# Editing an antibody against a DUF2620 domain-containing protein

An aspartate on a helix of the target, a DUF2620 domain-containing protein, sets a negative charge between two hydrophobic neighbours. Loops beside it add an arginine, a histidine and a methionine to the site. The binder is an antibody Fv whose heavy chain (HC) and light chain (LC) are each numbered sequentially. Every structure and binding outcome here comes from computation rather than experiment.

Target sequence: MTKILTGGVGKAEVTEAIGKLGIDSLDVVASSDMDAAMKLRAGQADYYLGTCHTGAGASLGVLVGLMGSAACHTFGRSVPTEEKITELLADGKKVFGFSMDQIDVIAPLMARAIAARG

Starting design: VH: EVQLLESGGGLVQPGGSLRLSCAASGFTVSTYRMSWVRQAPGKGLEWVSSIGVLPGLTYYADSVKGRFTISRDNSKNTLYLQMNSLRAEDTAVYYCARVNYPLDQGGNAMDVWGQGTTVTVSS VL: QAVLTQPASLSASPGASASLTCTLRSGFNVDEYDIYWYQQKPGSPPQYLLRYYSDSSKQQGSGVPSRFSGSKDASANAGILLISGLQSEDEADYYCMIQHFFRAVFGGGTKLTVL

This is the structural model for those sequences.
């Protein structure tokens, strides 16, 4: 069971979007930035998906400080390809930021790519 | 050439049902977000429903939630709107629209529209 | 209260410019949203005109003349559609839209008359 934590302004919406997919291998839970960082560091969660109005991921600053920049990636206002997401996951990225107006696109792309690794 | 063509509109009594179809050509409907937008006579545009790339991701305006179901048949390259428990206020021209996606600079623009199909709910 | 407010009508002369506003309700900040614009002529579906977020992030719809442009007035919390060099065929209804999470939210529309 891969555990995904959601954060930022759209955390409820990302949680709902991924939950609607019905992917049995994924567990998606809304969290706070500090709680998410602690769980990721302890191996109690696997990924964090953060959202903000502009895609910078307002919560990524806390995650970068606690997890290190090498573990974090923001898509900004862009929509990645599934291939790009797969590359980022293979590179060890665990913390992702994106725009709240792209949740219905990026959330399922992230969920599918994460599930494919399991 | 990219085109959308709606059908299935008509006259129906309150409480009745209709299924609208939106046939797509020139692109694969499953690779885009798709929306239904309606326009009551003499009124503005109102978003009704959207379906994402994955089949399980559907969204509805509060005014239609629980009554309307958006779906897609990829083998027919066709979008549907099942409308149940119809009310007089559902009377409108219904448009399907393709949302500009995935990777260009258009964001969430509805860049391709059909010609619309008319639904009239009257006793 | 409506999320997006547009004046119901606007008139302008041929060759002049028209500035159509789309004001966001208190609680929404125009600087945080892409503003989408659509044109609709009587009896026809809407057509996508353009998207404006900033001067470095904008898009003209396919085939849309460059005399159509977007901007924002942050002090008024509004998106703006500018149509310069007005032509008689610009007489139409104009709708603004934002994407708020999963929802596409339209303004009420402005009927532009070219006199």
């Amino acid at each position: 069971m891969t555990k995904i934590l959601t954060g930022g302004v759209g955390k409820a919406e990302v949680t709902e979007a991924i939950g609607k997919l019905g992917i049995d291998s994924l567990d998606v839970v809304a969290s706070s930035d500090m709680d998410a960082a602690m769980k990721l560091r302890a191996g109690q969660a696997d990924y964090y998906l953060g959202t903000c109005h502009t895609g910078a991921g307002a919560s990524l600053g806390v995650l970068v400080g606690l997890m290190g920049s090498a573990a974090c990636h923001t898509f900004g206002r862009s929509v990645p390809t599934e291939e790009k997401i797969t590359e980022l996951l293979a590179d060890g990225k665990k913390v992702f930021g994106f725009s709240m107006d792209q949740i219905d696109v990026i959330a399922p792309l992230m969920a599918r790519a994460i599930a494919a690794r399991g | 050439e990219v085109q959308l063509l709606e059908s299935g509109g008509g006259l129906v009594q309150p409480g009745g049902s209709l299924r609208l179809s939106c046939a797509a050509s020139g692109f694969t409907v499953s690779t885009y977000r798709m929306s239904w937008v309606r326009q009551a006579p003499g009124k503005g545009l109102e978003w009704v429903s959207s379906i994402g790339v994955l089949p399980g991701l559907t969204y509805y305006a509060d005014s239609v939630k629980g009554r309307f179901t958006i779906s897609r048949d990829n083998s027919k390259n066709t979008l549907y709107l099942q409308m149940n428990s119809l009310r007089a206020e559902d009377t409108a021209v219904y448009y399907c629209a393709r949302v500009n996606y995935p990777l260009d600079q258009g964001g969430n623009a509805m860049d391709v529209w059909g010609q619309g199909t008319t639904v009239t709910v009257s006793s | 209260q409506a999320v997006l407010t547009q004046p119901a009508s606007l008139s302008a002369s041929p060759g002049a410019s028209a500035s159509l506003t789309c004001t966001l309700r208190s609680g929404f900040n125009v600087d945080e949203y892409d503003i989408y614009w659509y044109q609709q002529k009587p009896g026809s579906p809407p057509q996508y005109l353009l998207r404006y977020y900033s001067d470095s992030s904008k898009q003209q719809g396919s085939g849309v003349p460059s005399r159509f442009s977007g901007s924002k007035d942050a002090s008024a919390n509004a998106g703006i559609l500018l149509i310069s060099g007005l032509q008689s065929e610009d007489e139409a209804d104009y709708y603004c839209m934002i994407q708020h999470f999963f929802r596409a939210v339209f303004g009420g529309g402005t009927k532009l008359t070219v006199l």

At the start, HC R33 forms a salt bridge with target D104, and LC D34 forms another with target R77. Each candidate is compared with the baseline, the best design so far.

## LC F101Y

Is LC F101Y better, worse or a tie?

Worse, by prediction. In CDR-L3, LC F101 rests against target V9, G10, E13, M100 and I103. The tyrosine candidate cannot be placed reliably, so its contacts are unknown. The added hydroxyl may suit this largely nonpolar patch poorly.

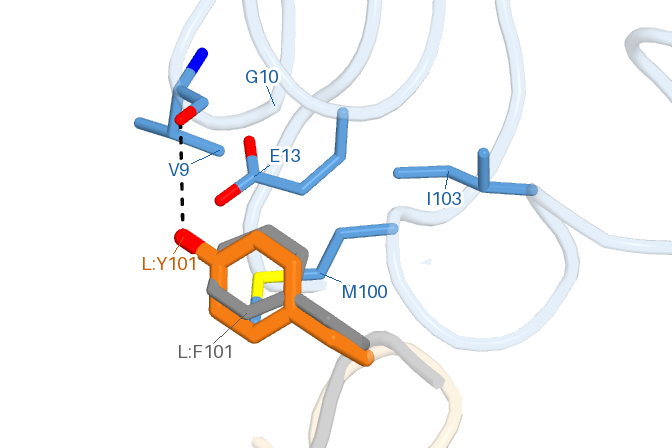
LC F101Y beside target V9, G10, E13, M100 and I103, with the old side chain gray, the new one orange and target residues blue. The close-ups each come from a single predicted structure, whose polar contacts are dashed; the text counts only contacts that most of the models share.

## LC F101L

What is the call on LC F101L: keep, cut or indifferent?

Keep; predicted binding improves, and this becomes the baseline. Of the ring's partners, leucine retains only target E13 and M100. Elsewhere, HC R33 gains a hydrogen bond to the target D101 backbone and LC Y33 gains one to target H53, while HC N108 loses one to target D101. A smaller nonpolar side chain may let the surrounding loops settle better.

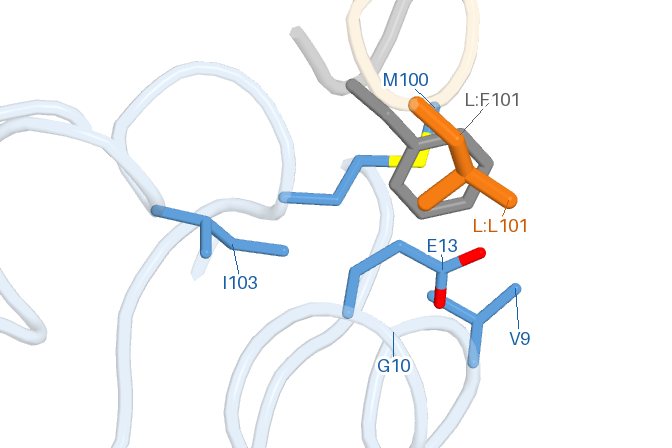
LC F101L with target V9, G10, E13, M100 and I103.

## HC L54V

True or false: would HC L54V outperform the baseline?

True, it is predicted to, and the edit is carried forward. This CDR-H2 residue trades contact with target P108 for target A17. HC Y101 gains a hydrogen bond to target D104 and HC L103 reaches target V79, though HC R33 loses its bond to the target backbone. The benefit may come from a shift in the overall fit.

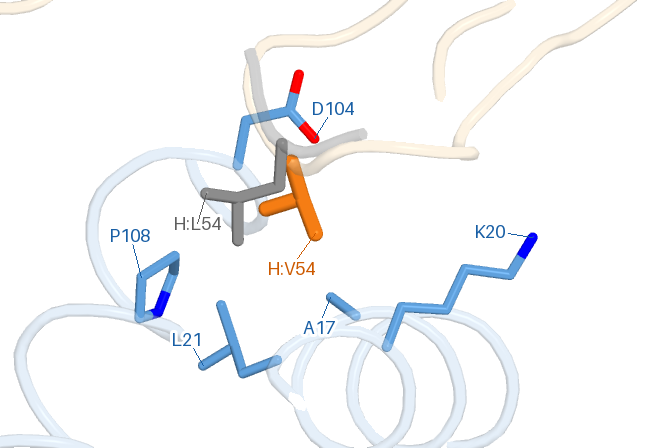
HC L54V with target A17, K20, L21, D104 and P108, the old binder laid onto the new pose.

## LC D34W

Is LC D34W predicted to be the better binder?

No, it is predicted to be far worse. The CDR-L1 aspartate pairs with target R77, despite lying near the negative target D101. With tryptophan, no dependable complex emerges. Losing the salt bridge and adding bulk probably outweigh any relief from repulsion.

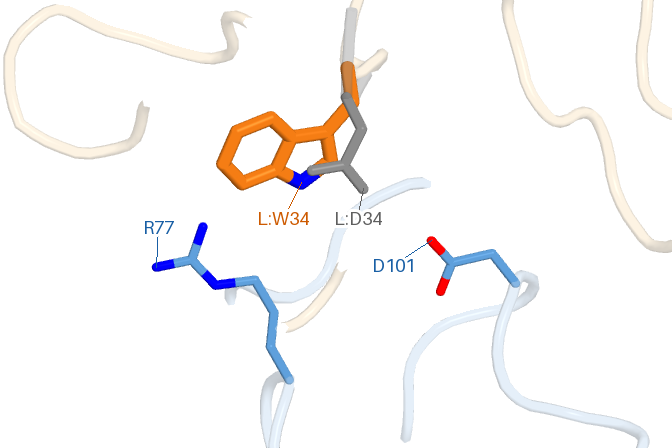
LC D34W with target R77 and D101.

## HC R33N

Should HC R33N bind worse than the baseline?

Yes, far worse in the prediction. The edit removes the CDR-H1 salt bridge to target D104 and leaves the antibody's placement uncertain. Asparagine is neutral and shorter, so it likely cannot replace arginine's charge or reach.

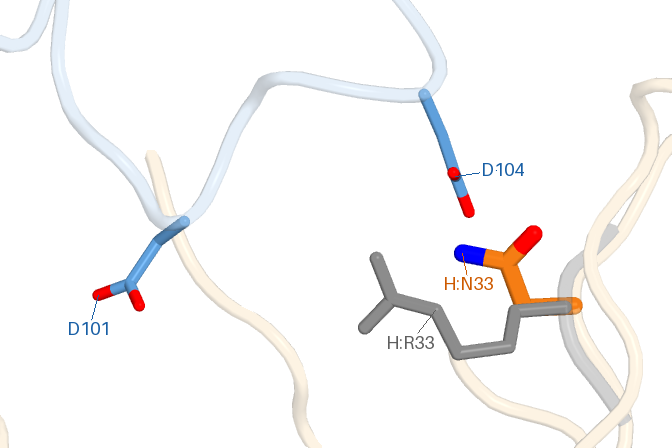
HC R33N with target D101 and D104, the candidate laid onto the earlier design's pose.

## LC L101H

How does binding fare with LC L101H?

Predicted binding is severely impaired. Histidine still touches target M100 and replaces leucine's packing against target E13 with a hydrogen bond, while neighbouring LC H100 loses contact with target M100. Together with the tyrosine result, this suggests that polar groups suit the position poorly even when they find a partner.

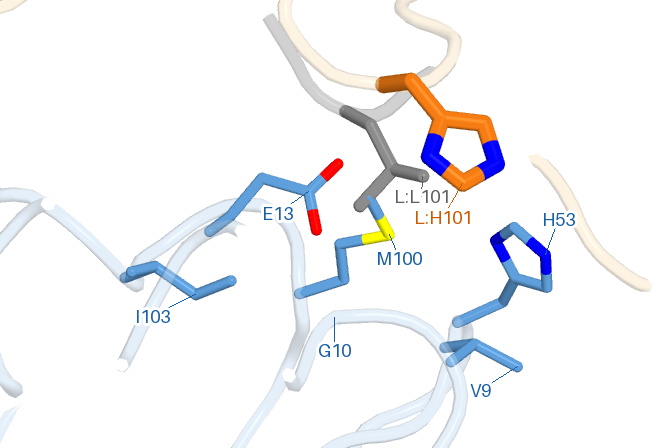
LC L101H with target V9, G10, E13, H53, M100 and I103.

## LC Y53T

Does LC Y53T rate as better, worse or a tie?

Worse, as computed. The CDR-L2 tyrosine lies against target R77, which threonine only grazes. Heavy-chain contacts also rearrange, with both gains and losses at target D104. An aromatic ring offers arginine a broad face that threonine probably cannot match.

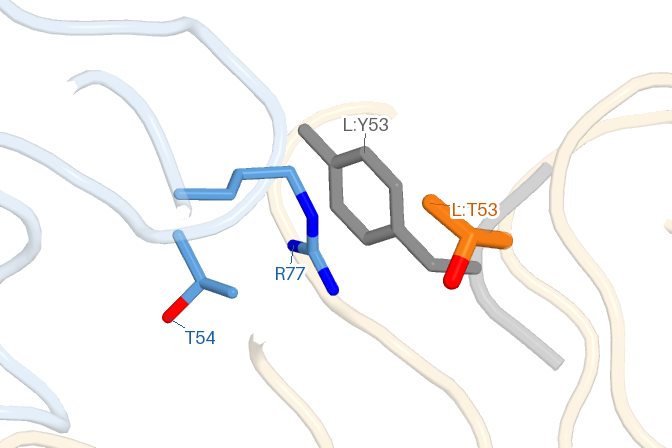
LC Y53T with target T54 and R77.

## LC F102K

Is LC F102K one to keep, to cut or to shrug at?

Cut; predicted binding worsens sharply. In CDR-L3, LC F102 contacts target E13, I103 and D104, whereas the lysine candidate yields no trustworthy arrangement. Despite the nearby acids, partly burying a charge beside target I103 may be too costly.

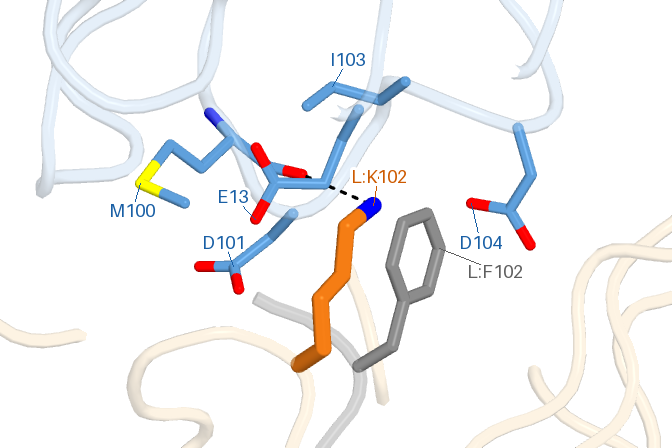
LC F102K with target E13, M100, D101, I103 and D104.

## HC R33Y

Is it true that HC R33Y would beat the baseline?

False, it is expected to fall far short. The salt bridge to target D104 goes, and the binding geometry is unresolved. Neither a large nor a small neutral residue replaces arginine, which points to its charge as the likely requirement.

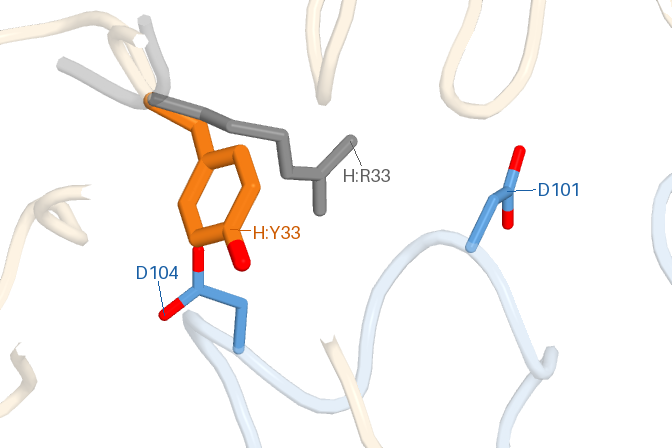
HC R33Y with target D101 and D104.

## LC F102I

Does LC F102I make the better predicted binder?

Yes, it is predicted better and joins the baseline. Isoleucine gives up the ring's packing against target I103 and D104 and only brushes target E13. HC L57 and HC Y59 now meet target D104, and HC L57 also reaches target P108. A smaller hydrophobic residue may leave room for CDR-H2 to close in.

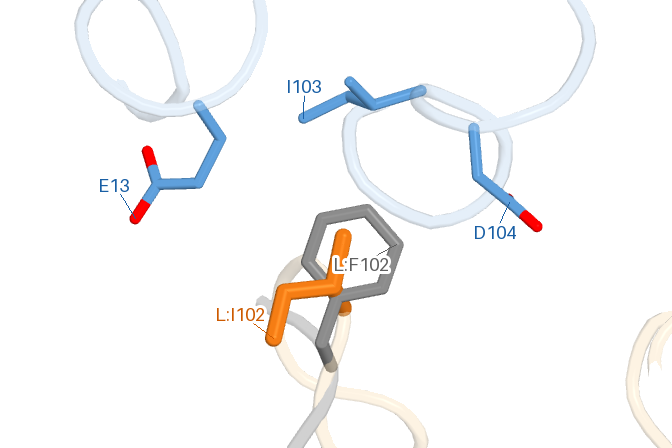
LC F102I with target E13, I103 and D104.

## LC Y53R

Should we expect LC Y53R to bind worse than the baseline?

Yes, modelled binding is worse. Tyrosine contacts target T54 and R77 in this baseline. Arginine still lies against target R77 and adds a hydrogen bond to the target H53 backbone, but it brings like charges together. That repulsion plausibly outweighs the new bond.

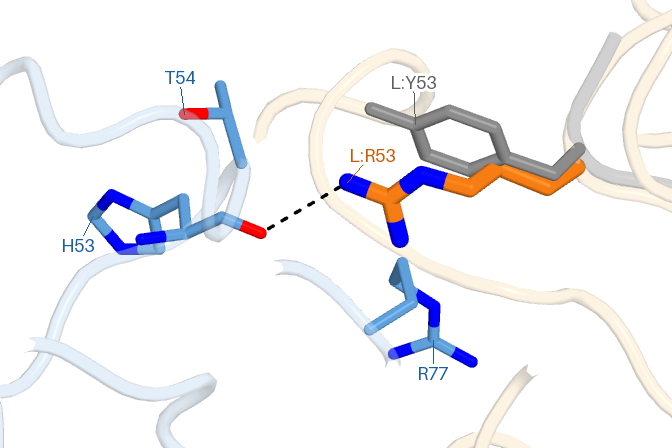
LC Y53R with target H53, T54 and R77.

## LC I102M

What does LC I102M do to binding?

Predicted binding is essentially unchanged, so isoleucine stays. Where isoleucine skims target E13, methionine reaches target I103 and D104. The added packing brings no clear advantage, suggesting that either nonaromatic hydrophobic residue serves.

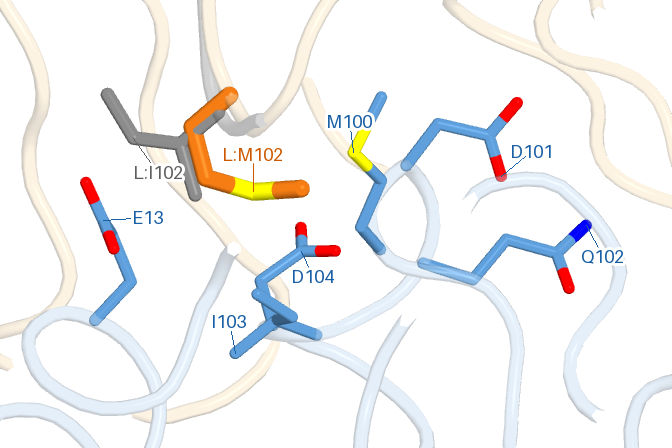
LC I102M with target E13, M100, D101, Q102, I103 and D104.

## LC Y53F

Which tag fits LC Y53F: better, worse or tie?

A predicted tie, and tyrosine remains. Phenylalanine keeps the same contacts with target T54 and R77. Set beside threonine and arginine, this implies that the ring matters and the hydroxyl is dispensable.

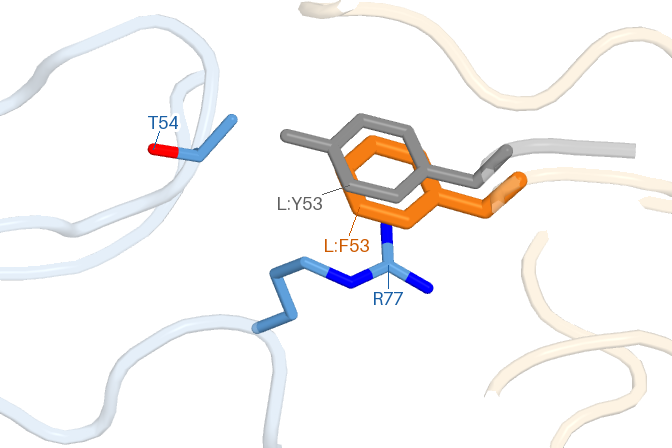
LC Y53F with target T54 and R77.

## HC P102F

Keep, cut or indifferent on HC P102F?

Indifferent; computed binding is about level, and the baseline stands. The CDR-H3 proline touches target V79 and V105, while phenylalanine finds no lasting partner. New hydrogen bonds from the backbones of HC G56 and HC Q105, to target K20 and R77 respectively, may offset the loss.

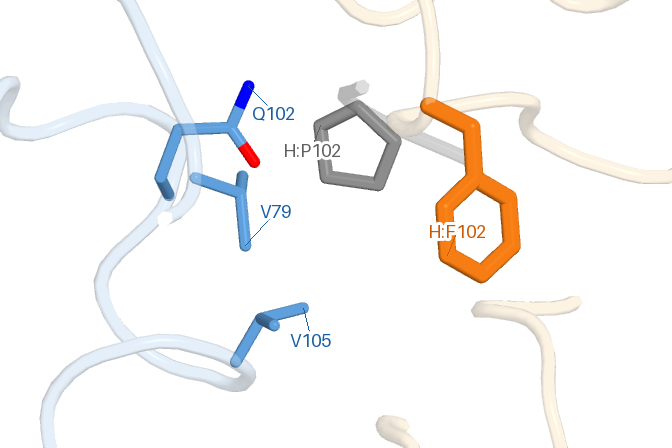
HC P102F with target V79, Q102 and V105.

## HC P102N

True or false: would HC P102N bind better than the baseline?

False, the two are predicted to tie, so proline is retained. Asparagine also gives up proline's contacts, but the backbones of HC L103 and HC D104 gain hydrogen bonds to target V79 and S78 respectively. The loop seems able to compensate for quite different side chains here.

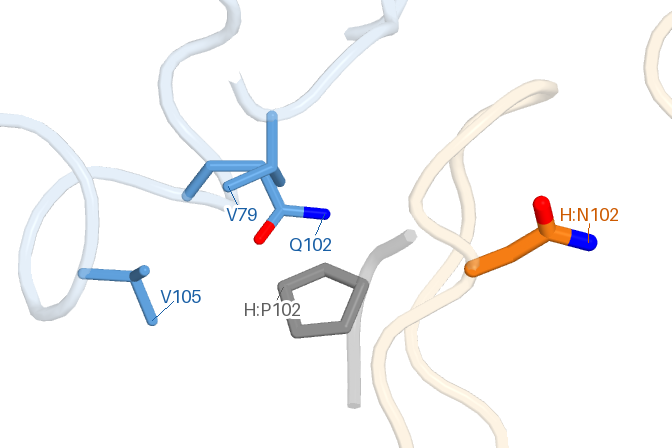
HC P102N with target V79, Q102 and V105.

## HC G52K

Is HC G52K expected to bind better?

No, the prediction is far worse. This CDR-H2 glycine makes only glancing contact with target D104, and the lysine candidate has no convincing docked position. The contacts do not explain the loss, though there may be no room for a long side chain.

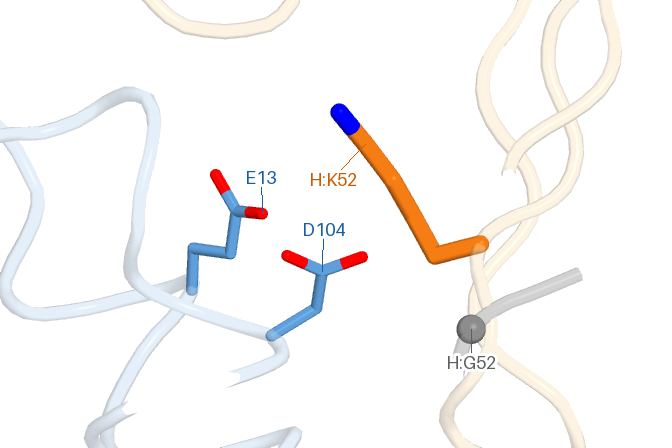
HC G52K with target E13 and D104.

## What does this target want from a binder?

The best design overall carries HC L54V and LC F101L/F102I. It is predicted to bind far better than the start, with a confidently modelled interface.

Final design: VH: EVQLLESGGGLVQPGGSLRLSCAASGFTVSTYRMSWVRQAPGKGLEWVSSIGVVPGLTYYADSVKGRFTISRDNSKNTLYLQMNSLRAEDTAVYYCARVNYPLDQGGNAMDVWGQGTTVTVSS VL: QAVLTQPASLSASPGASASLTCTLRSGFNVDEYDIYWYQQKPGSPPQYLLRYYSDSSKQQGSGVPSRFSGSKDASANAGILLISGLQSEDEADYYCMIQHLIRAVFGGGTKLTVL

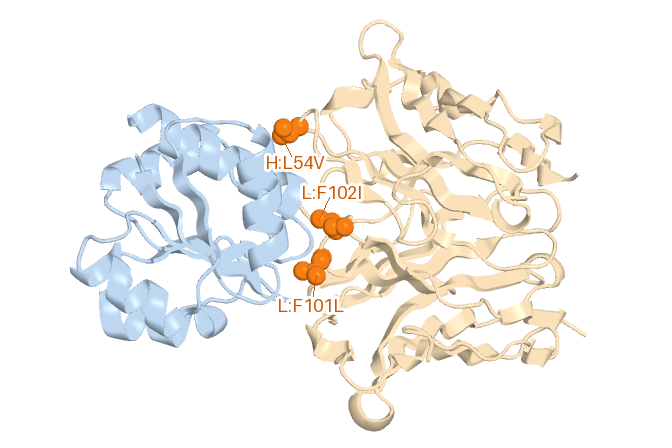
The whole final complex, with the target pale blue, the binder pale orange and side chains that differ from the start as orange spheres.

The predictions favor keeping the charge pairs, HC R33 with target D104 and LC D34 with target R77. They also favor an aromatic ring, tyrosine or phenylalanine, at LC 53 against target R77.

Around these, moderately sized hydrophobic residues do best: leucine at LC 101 against target E13 and M100, isoleucine or methionine at LC 102, and valine at HC 54, which meets target P108 in the final model. HC 102 tolerates both replacements tried.

The predictions disfavor neutral replacements at the salt bridges, polar or charged groups at LC 101 and LC 102, a short or positive side chain at LC 53, and lysine in place of HC G52. Extra packing or a new hydrogen bond does not by itself ensure better predicted binding.